Nanobody Variants Against a DUF86 Domain Protein

The target is a DUF86 domain-containing protein from Acetobacteraceae, possibly a single domain of it. The site is a mostly helical surface with adjoining loops, mixing hydrophobic and charged side chains.

Target sequence: MTRAPRDDVALLRDILKSAEAALRFAEGLDERAFLASELHQQAIIRAIGIVGEAAWRMTPGFKAAHADVPWQAMAGMRHRIVHDYADVDLDLVWRVVVHELPPLVSRLRPLVPRDESA

Starting nanobody: QVQLVESGGGLVQAGGSLRLSCAASGSSLSFYLTGWYRQAPGKQRDFLAVIISEGDTSYADSVKGRFTISRDNAKNTAYLQMNSLKVEDTAVYYCAATFIRDGSGDYWGQGTQVTVSS

Computed backbone of the complex, before any changes:
Amino acid sequence: MTRAPRDDVALLRDILKSAEAALRFAEGLDERAFLASELHQQAIIRAIGIVGEAAWRMTPGFKAAHADVPWQAMAGMRHRIVHDYADVDLDLVWRVVVHELPPLVSRLRPLVPRDESA
Amino acid sequence: QVQLVESGGGLVQAGGSLRLSCAASGSSLSFYLTGWYRQAPGKQRDFLAVIISEGDTSYADSVKGRFTISRDNAKNTAYLQMNSLKVEDTAVYYCAATFIRDGSGDYWGQGTQVTVSS
Repeated sequence: MTRAPRDDVALLRDILKSAEAALRFAEGLDERAFLASELHQQAIIRAIGIVGEAAWRMTPGFKAAHADVPWQAMAGMRHRIVHDYADVDLDLVWRVVVHELPPLVSRLRPLVPRDESA
Repeated sequence: QVQLVESGGGLVQAGGSLRLSCAASGSSLSFYLTGWYRQAPGKQRDFLAVIISEGDTSYADSVKGRFTISRDNAKNTAYLQMNSLKVEDTAVYYCAATFIRDGSGDYWGQGTQVTVSS
């Protein structure tokens, strides 16, 4: 058996599902429309939180095997976008979804065997 | 003028179920995001769930596993199935939505009362 440990594969699937959902929530949107829509904001913020938590839980061995992935930056996503408890930096949320998530999805998607995700 | 109309609220005993509906009147535009919020007296409005037209969903932790958001694209209607209701779920429930190719932000309904008795 040549795949990552079961917990790491499940966490990776959670990361991809949530990051891809965030990209779909933002599709066709510009920053002005994002800032005007509490629905888009809530959907995307929650998706980023899931990405961060799942990345934090990945095993050290998996992270070392894929050291080109910015695991620590991903794990810190929730903390980066939230100031002082409930204060959310919406401009940073927008930059994360537009600039950081697309390359992460592209890098991580090949790591999940498609035959096993059926 | 677009109006969102919630229905399905009422009085229910704890442990029971209710299904809320949200439909748009006065608009031929299709929903893009639809979501549900609630507000108990004296509290802030709480996000519950959101669904995009393609079917992706996101839930607040407090309702995950008990509440299910869904939509019927042909009827341009969104639903919130609420199971295992608790007294703490007592609130006015609001539907919110955005429309495809409409950047004017969120539209909100007037709310429907849900009361859960012990």

Residues are numbered sequentially along each chain, without an antibody numbering scheme. All structures and binding changes here are computed, not measured. Each variant is compared with the parent sequence, the best design up to that point.

1. How does predicted binding shift, if at all, with Thr98Ala, Gly103Ser and Ser104Asp in CDR3? Result: It shifts upward. Position 98 trades packing against target His40 for Leu39, Ser103 newly brushes the target, and Asp104 makes no steady contact. Hydrogen bonds form from the backbones of binder Phe99 and Asp102 to target His40 and Gly28, respectively. No single substitution can be credited, and all three enter the parent sequence.

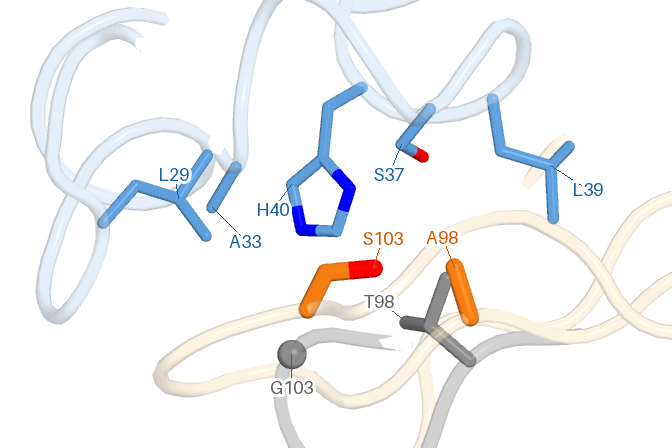
Thr98Ala and Gly103Ser near target Leu29, Leu39 and His40, with old side chains gray, new ones orange and target residues blue. Only one of the repeated predictions is pictured each time, with dashes for its possible hydrogen bonds; some don't hold up in repeat predictions, and the text doesn't count them.

2. Is Gly35Val with Ile52Val and Asp102Ser an upgrade? Result: No, a large predicted downgrade. The model finds no reliable pose. In the parent, these positions respectively graze target Leu39, pack against Phe25 and hydrogen-bond to Gly28. Any of the three could be responsible.

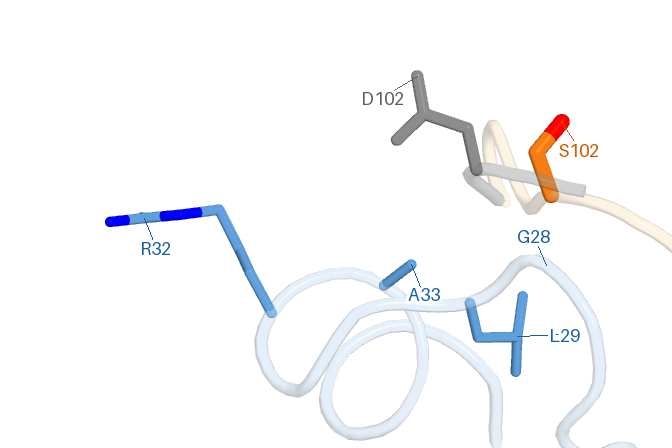
Asp102Ser near target Gly28, Leu29 and Arg32.

3. Is Asp102Tyr expected to increase affinity? Result: No; a decrease is expected. Position 102 loses its backbone hydrogen bond to target Gly28 and only skims Leu29, while binder Phe47 leaves target Arg46. The bulky ring may change how CDR3 lies.

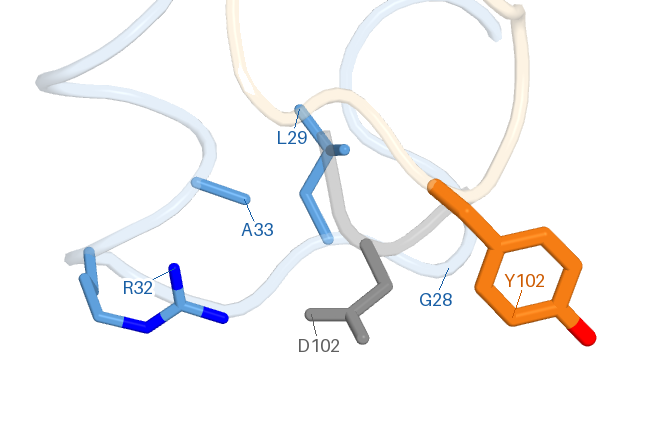
Asp102Tyr near target Gly28, Leu29 and Arg32.

4. How does predicted binding shift with Ala98Thr, Phe99Leu and Ser103Pro? Result: It shifts downward. Thr98 and Pro103 add packing on target His40, and Leu99 keeps the backbone hydrogen bond to it. However, binder Asp102 and Asp106 lose their hydrogen bonds to target Gly28 and Ser37, which may outweigh the gains.

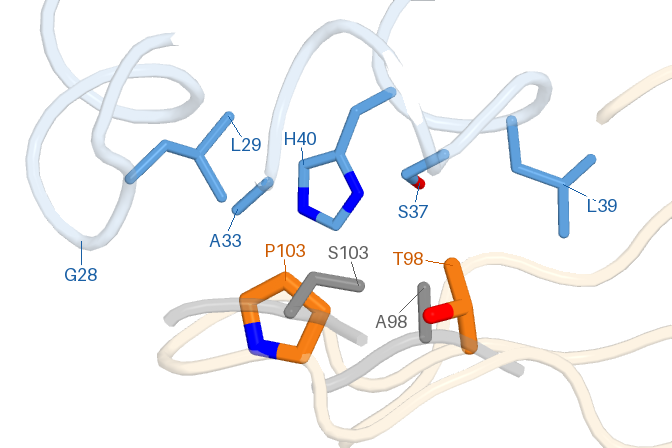
Ser103Pro and Ala98Thr near target Leu29, Leu39 and His40.

5. Is Tyr59Leu with Ile100Thr and Asp106Arg an upgrade? Result: No, a steep predicted downgrade. The binder cannot be placed with confidence. Its Tyr59 and Ile100 make only light contacts in the parent, whereas Asp106 hydrogen-bonds to target Ser37 and the backbone of Glu38 and Leu39. Arginine cannot accept such bonds with its side chain, making it the likeliest cause.

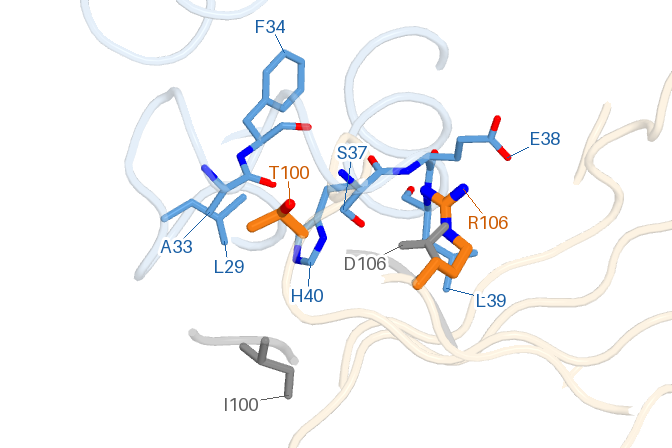
Asp106Arg and Ile100Thr, overlaid on the parent's pose, near target Ser37, Glu38 and His40.

6. Is Ala96Pro expected to increase affinity? Result: No; a decrease is expected. Proline presses on target Leu39, which alanine only grazes, but the pose moves. CDR2 gains contacts with target Arg46, including a salt bridge, while binder Tyr37, Phe47 and Val50 lose packing on target Leu39, Arg46 and Ala43, respectively. The exchange appears unfavorable.

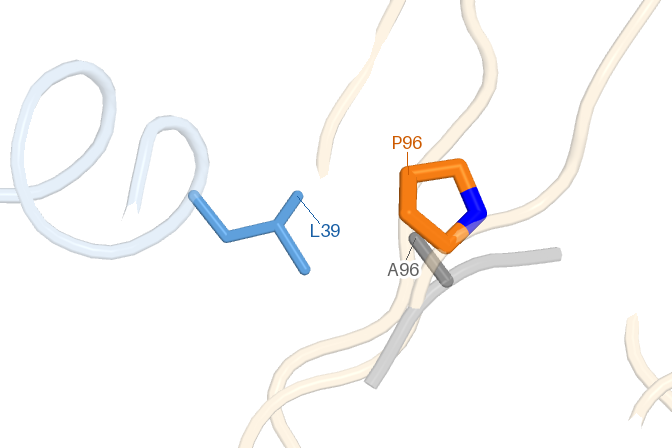
Ala96Pro beside target Leu39.

7. How does predicted binding shift with Arg101Lys, Ser103Arg and Ser104's replacement changed again, as Asp104Trp? Result: It falls sharply. Positions 101 and 103 touch fewer target residues, and Trp104 finds no steady partner. Binder Ser58 gains packing on target Arg46, but binder Phe47 and Val50 lose theirs on target Arg46 and Ala43. The added CDR3 bulk may unsettle the wider fit.

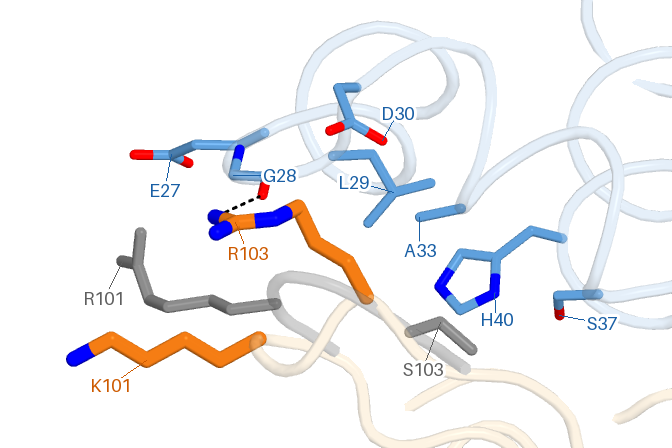
Ser103Arg and Arg101Lys near target Gly28, Leu29 and Ala33.

8. Is Ala98Gln an upgrade? Result: No, a major predicted downgrade. Alanine's methyl group rests against target Leu39, and with glutamine no dependable pose emerges. A long, polar side chain probably fits poorly against this hydrophobic residue.

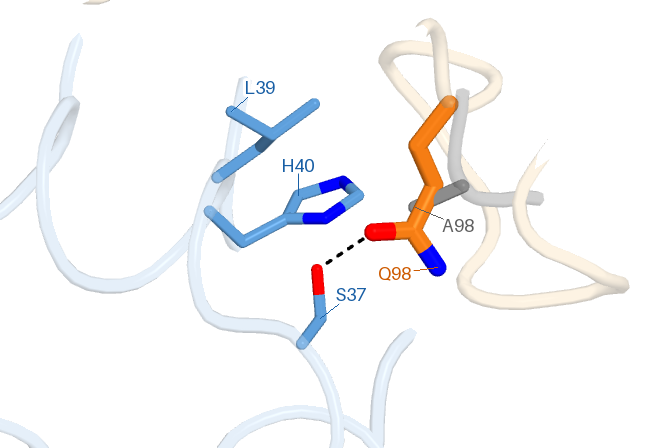
Ala98Gln near target Ser37, Leu39 and His40.

9. Is Ile52Phe with Ala96Trp and Asp106Tyr expected to increase affinity? Result: No; a large decrease is expected. The complex has no convincing arrangement. Aromatic rings replace a residue packed against target Phe25, a small one beside Leu39, and the aspartate bonded to Ser37. Crowding and lost hydrogen bonds are both plausible causes.

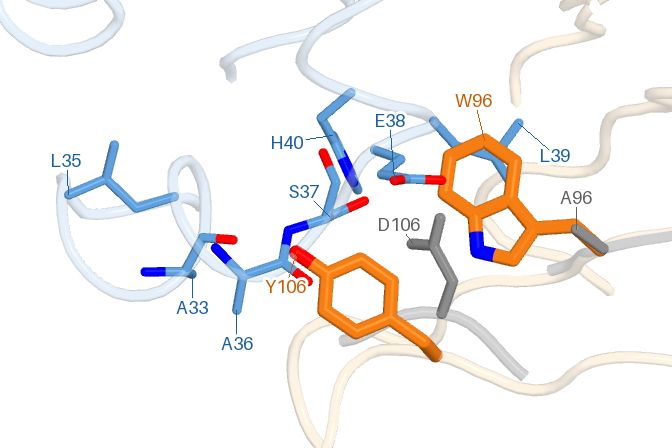
Asp106Tyr and Ala96Trp, overlaid on the parent's pose, near target Ser37, Glu38 and Leu39.

10. How does predicted binding shift with Ala97Arg? Result: It drops steeply. Like alanine, arginine only brushes target Leu39, but binder Tyr37, Phe47 and Val50 lose packing on target Leu39, Arg46 and Ala43. The harm seems indirect, perhaps from forcing a large charged residue into the base of CDR3.

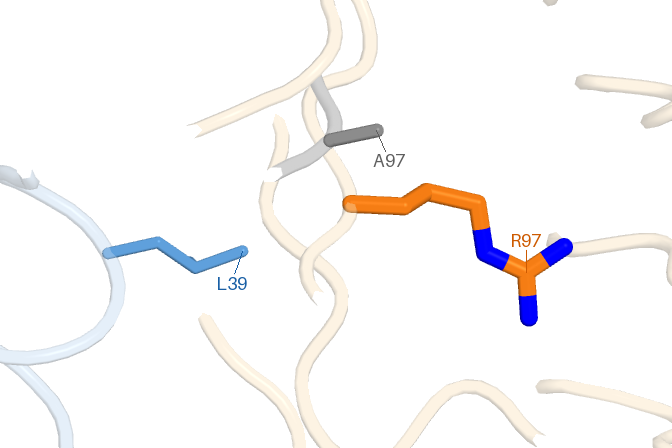
Ala97Arg near target Leu39.

11. Is Gly105Trp an upgrade? Result: No, a large predicted downgrade. Glycine lightly touches target Ala36, while tryptophan leaves the pose uncertain. Next to binder Asp106 and its hydrogen bonds, the loop may need glycine's small size or flexibility.

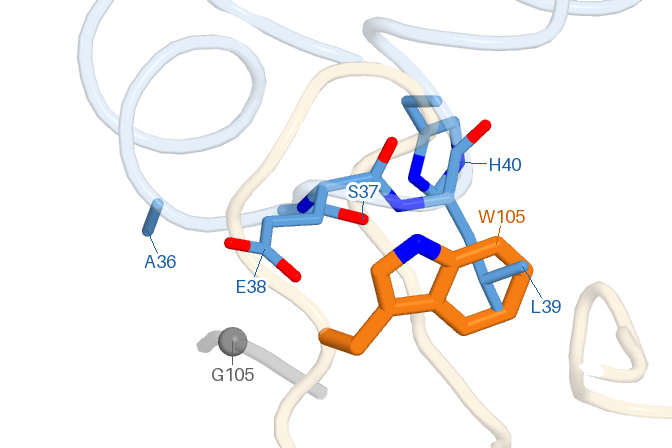
Gly105Trp, overlaid on the parent's pose, near target Ala36 and Ser37.

12. Is Leu33Glu in CDR1 expected to increase affinity? Result: No; a large decrease is expected. Leucine nestles against target Phe25, Leu39 and His40, whereas glutamate yields no reliable pose. Burying a charge in this largely hydrophobic patch is probably costly.

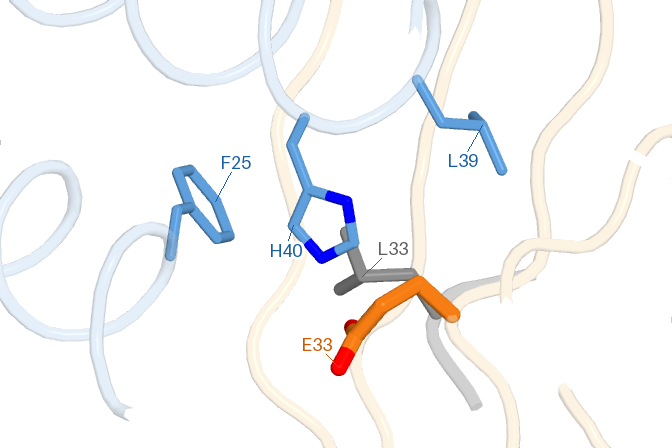
Leu33Glu near target Phe25, Leu39 and His40.

13. How does predicted binding shift with Arg101Leu? Result: It shifts downward. Arginine's light contacts with target Glu27, Gly28 and Leu29 become packing on Gly28 alone, and binder Phe99 loses its backbone hydrogen bond to target His40. Losing a positive charge near target Glu27 may matter, though the contacts do not settle the cause.

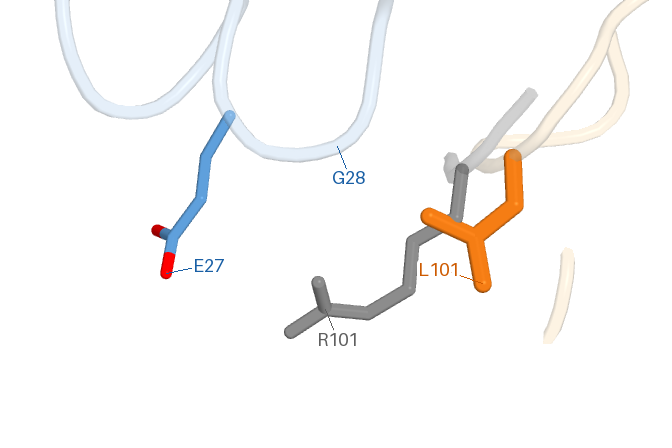
Arg101Leu near target Glu27 and Gly28.

14. Is Thr34Met with Ala98Tyr and Ser103Leu an upgrade? Result: No, a severe predicted downgrade. No trustworthy pose is found. All three side chains grow, two of them beside target Leu39. Tyr98 is a suspect, since glutamine alone fares so poorly there, but its effect is not isolated.

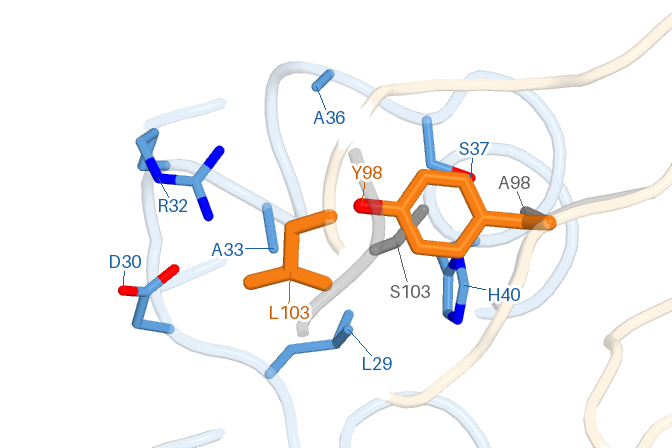
Ser103Leu and Ala98Tyr, overlaid on the parent's pose, near target Leu29, Ser37 and His40.

15. Is Gly35Arg expected to increase affinity? Result: No; a large decrease is expected. Glycine just reaches target Leu39, and with arginine the model cannot settle on a pose. The valine-containing variant fares similarly, suggesting that glycine leaves room the target's leucine needs.

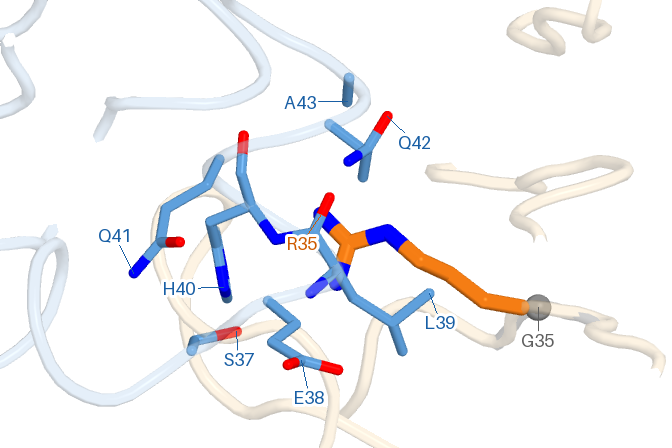
Gly35Arg, overlaid on the parent's pose, near target Leu39, His40 and Ala43.

16. How does predicted binding shift with Ser58Val in CDR2? Result: It shifts upward. Serine only grazes target Ala43 and Arg46, while valine packs against Phe25 and Arg46. Its methyl groups plausibly suit the aromatic ring and arginine's hydrocarbon stem. Val58 joins the parent sequence.

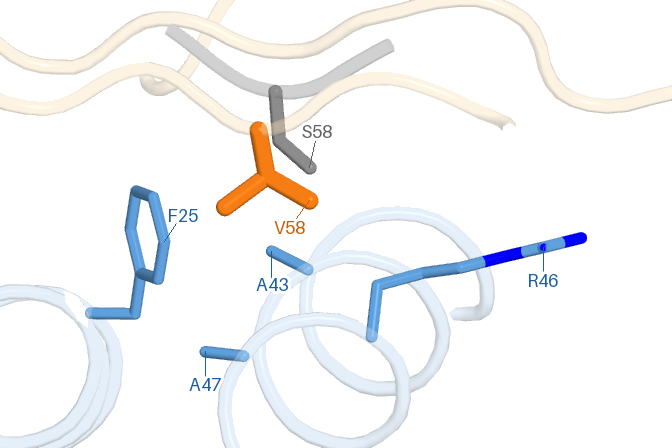
Ser58Val near target Phe25, Ala43 and Arg46.

17. Is Ser103Tyr an upgrade? Result: No, a predicted downgrade. Where serine touches lightly, tyrosine packs against target Ala33, Ala36 and Ser37 and hydrogen-bonds to Ala36's backbone. Yet binder Asp102 and Asp106 lose hydrogen bonds to target Gly28 and Leu39, and binder Asp56 loses packing on target Arg24. The ring seems to gain its contacts at the expense of others.

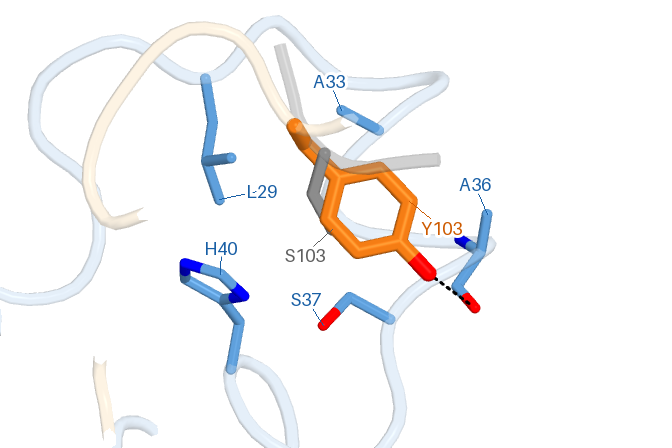
Ser103Tyr near target Ala33, Ala36 and Ser37.

18. Is Ile52Leu in CDR2 expected to increase affinity? Result: Yes, an increase is expected. Leucine keeps the packing on target Phe25 and adds Arg24, although binder Phe99 loses its backbone hydrogen bond to target His40. Branching farther from the backbone may let leucine cover both target residues. Leu52 is kept.

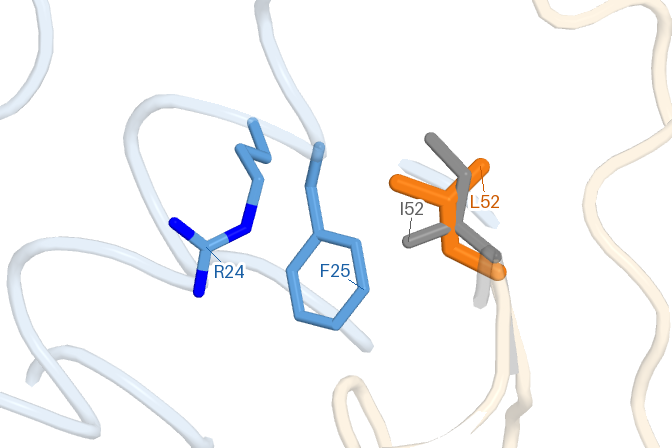
Ile52Leu beside target Arg24 and Phe25.

The best design carries Ile52Leu, Ser58Val, Thr98Ala, Gly103Ser and Ser104Asp. It is predicted to bind far better than the starting nanobody, with a confidently modelled interface.

Final sequence: QVQLVESGGGLVQAGGSLRLSCAASGSSLSFYLTGWYRQAPGKQRDFLAVILSEGDTVYADSVKGRFTISRDNAKNTAYLQMNSLKVEDTAVYYCAAAFIRDSDGDYWGQGTQVTVSS

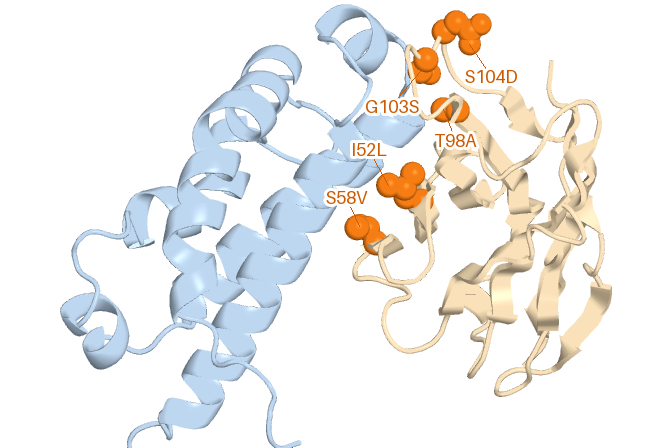
The final complex, with the target pale blue, the binder pale orange and side chains that differ from the start as orange spheres.

What does this target want from a binder? The predictions favor hydrophobic packing around its Leu39 and Phe25. Binder Leu33 touches both, and binder Tyr37, Phe47, Val50 and Ala98 surround the leucine. Modest aliphatic side chains at binder positions 52 and 58, leucine and valine, cover target Phe25 and the flanking Arg24 and Arg46.

The favored polar contacts are a salt bridge from binder Asp56 to target Arg24, a backbone hydrogen bond from binder Asp102 to target Gly28, and hydrogen bonds from binder Asp106 to target Ser37 through Leu39. Aspartate persists at 106 despite the like charge of target Glu38, though it is never replaced on its own.

The predictions favor keeping binder positions 35, 96, 97, 98, 103 and 105 small, and avoiding a negative charge at 33, proline at 96, leucine at 101 and tyrosine at 102. New contacts tend not to help when they displace the established CDR3 hydrogen bonds or the packing of binder Phe47 and Val50.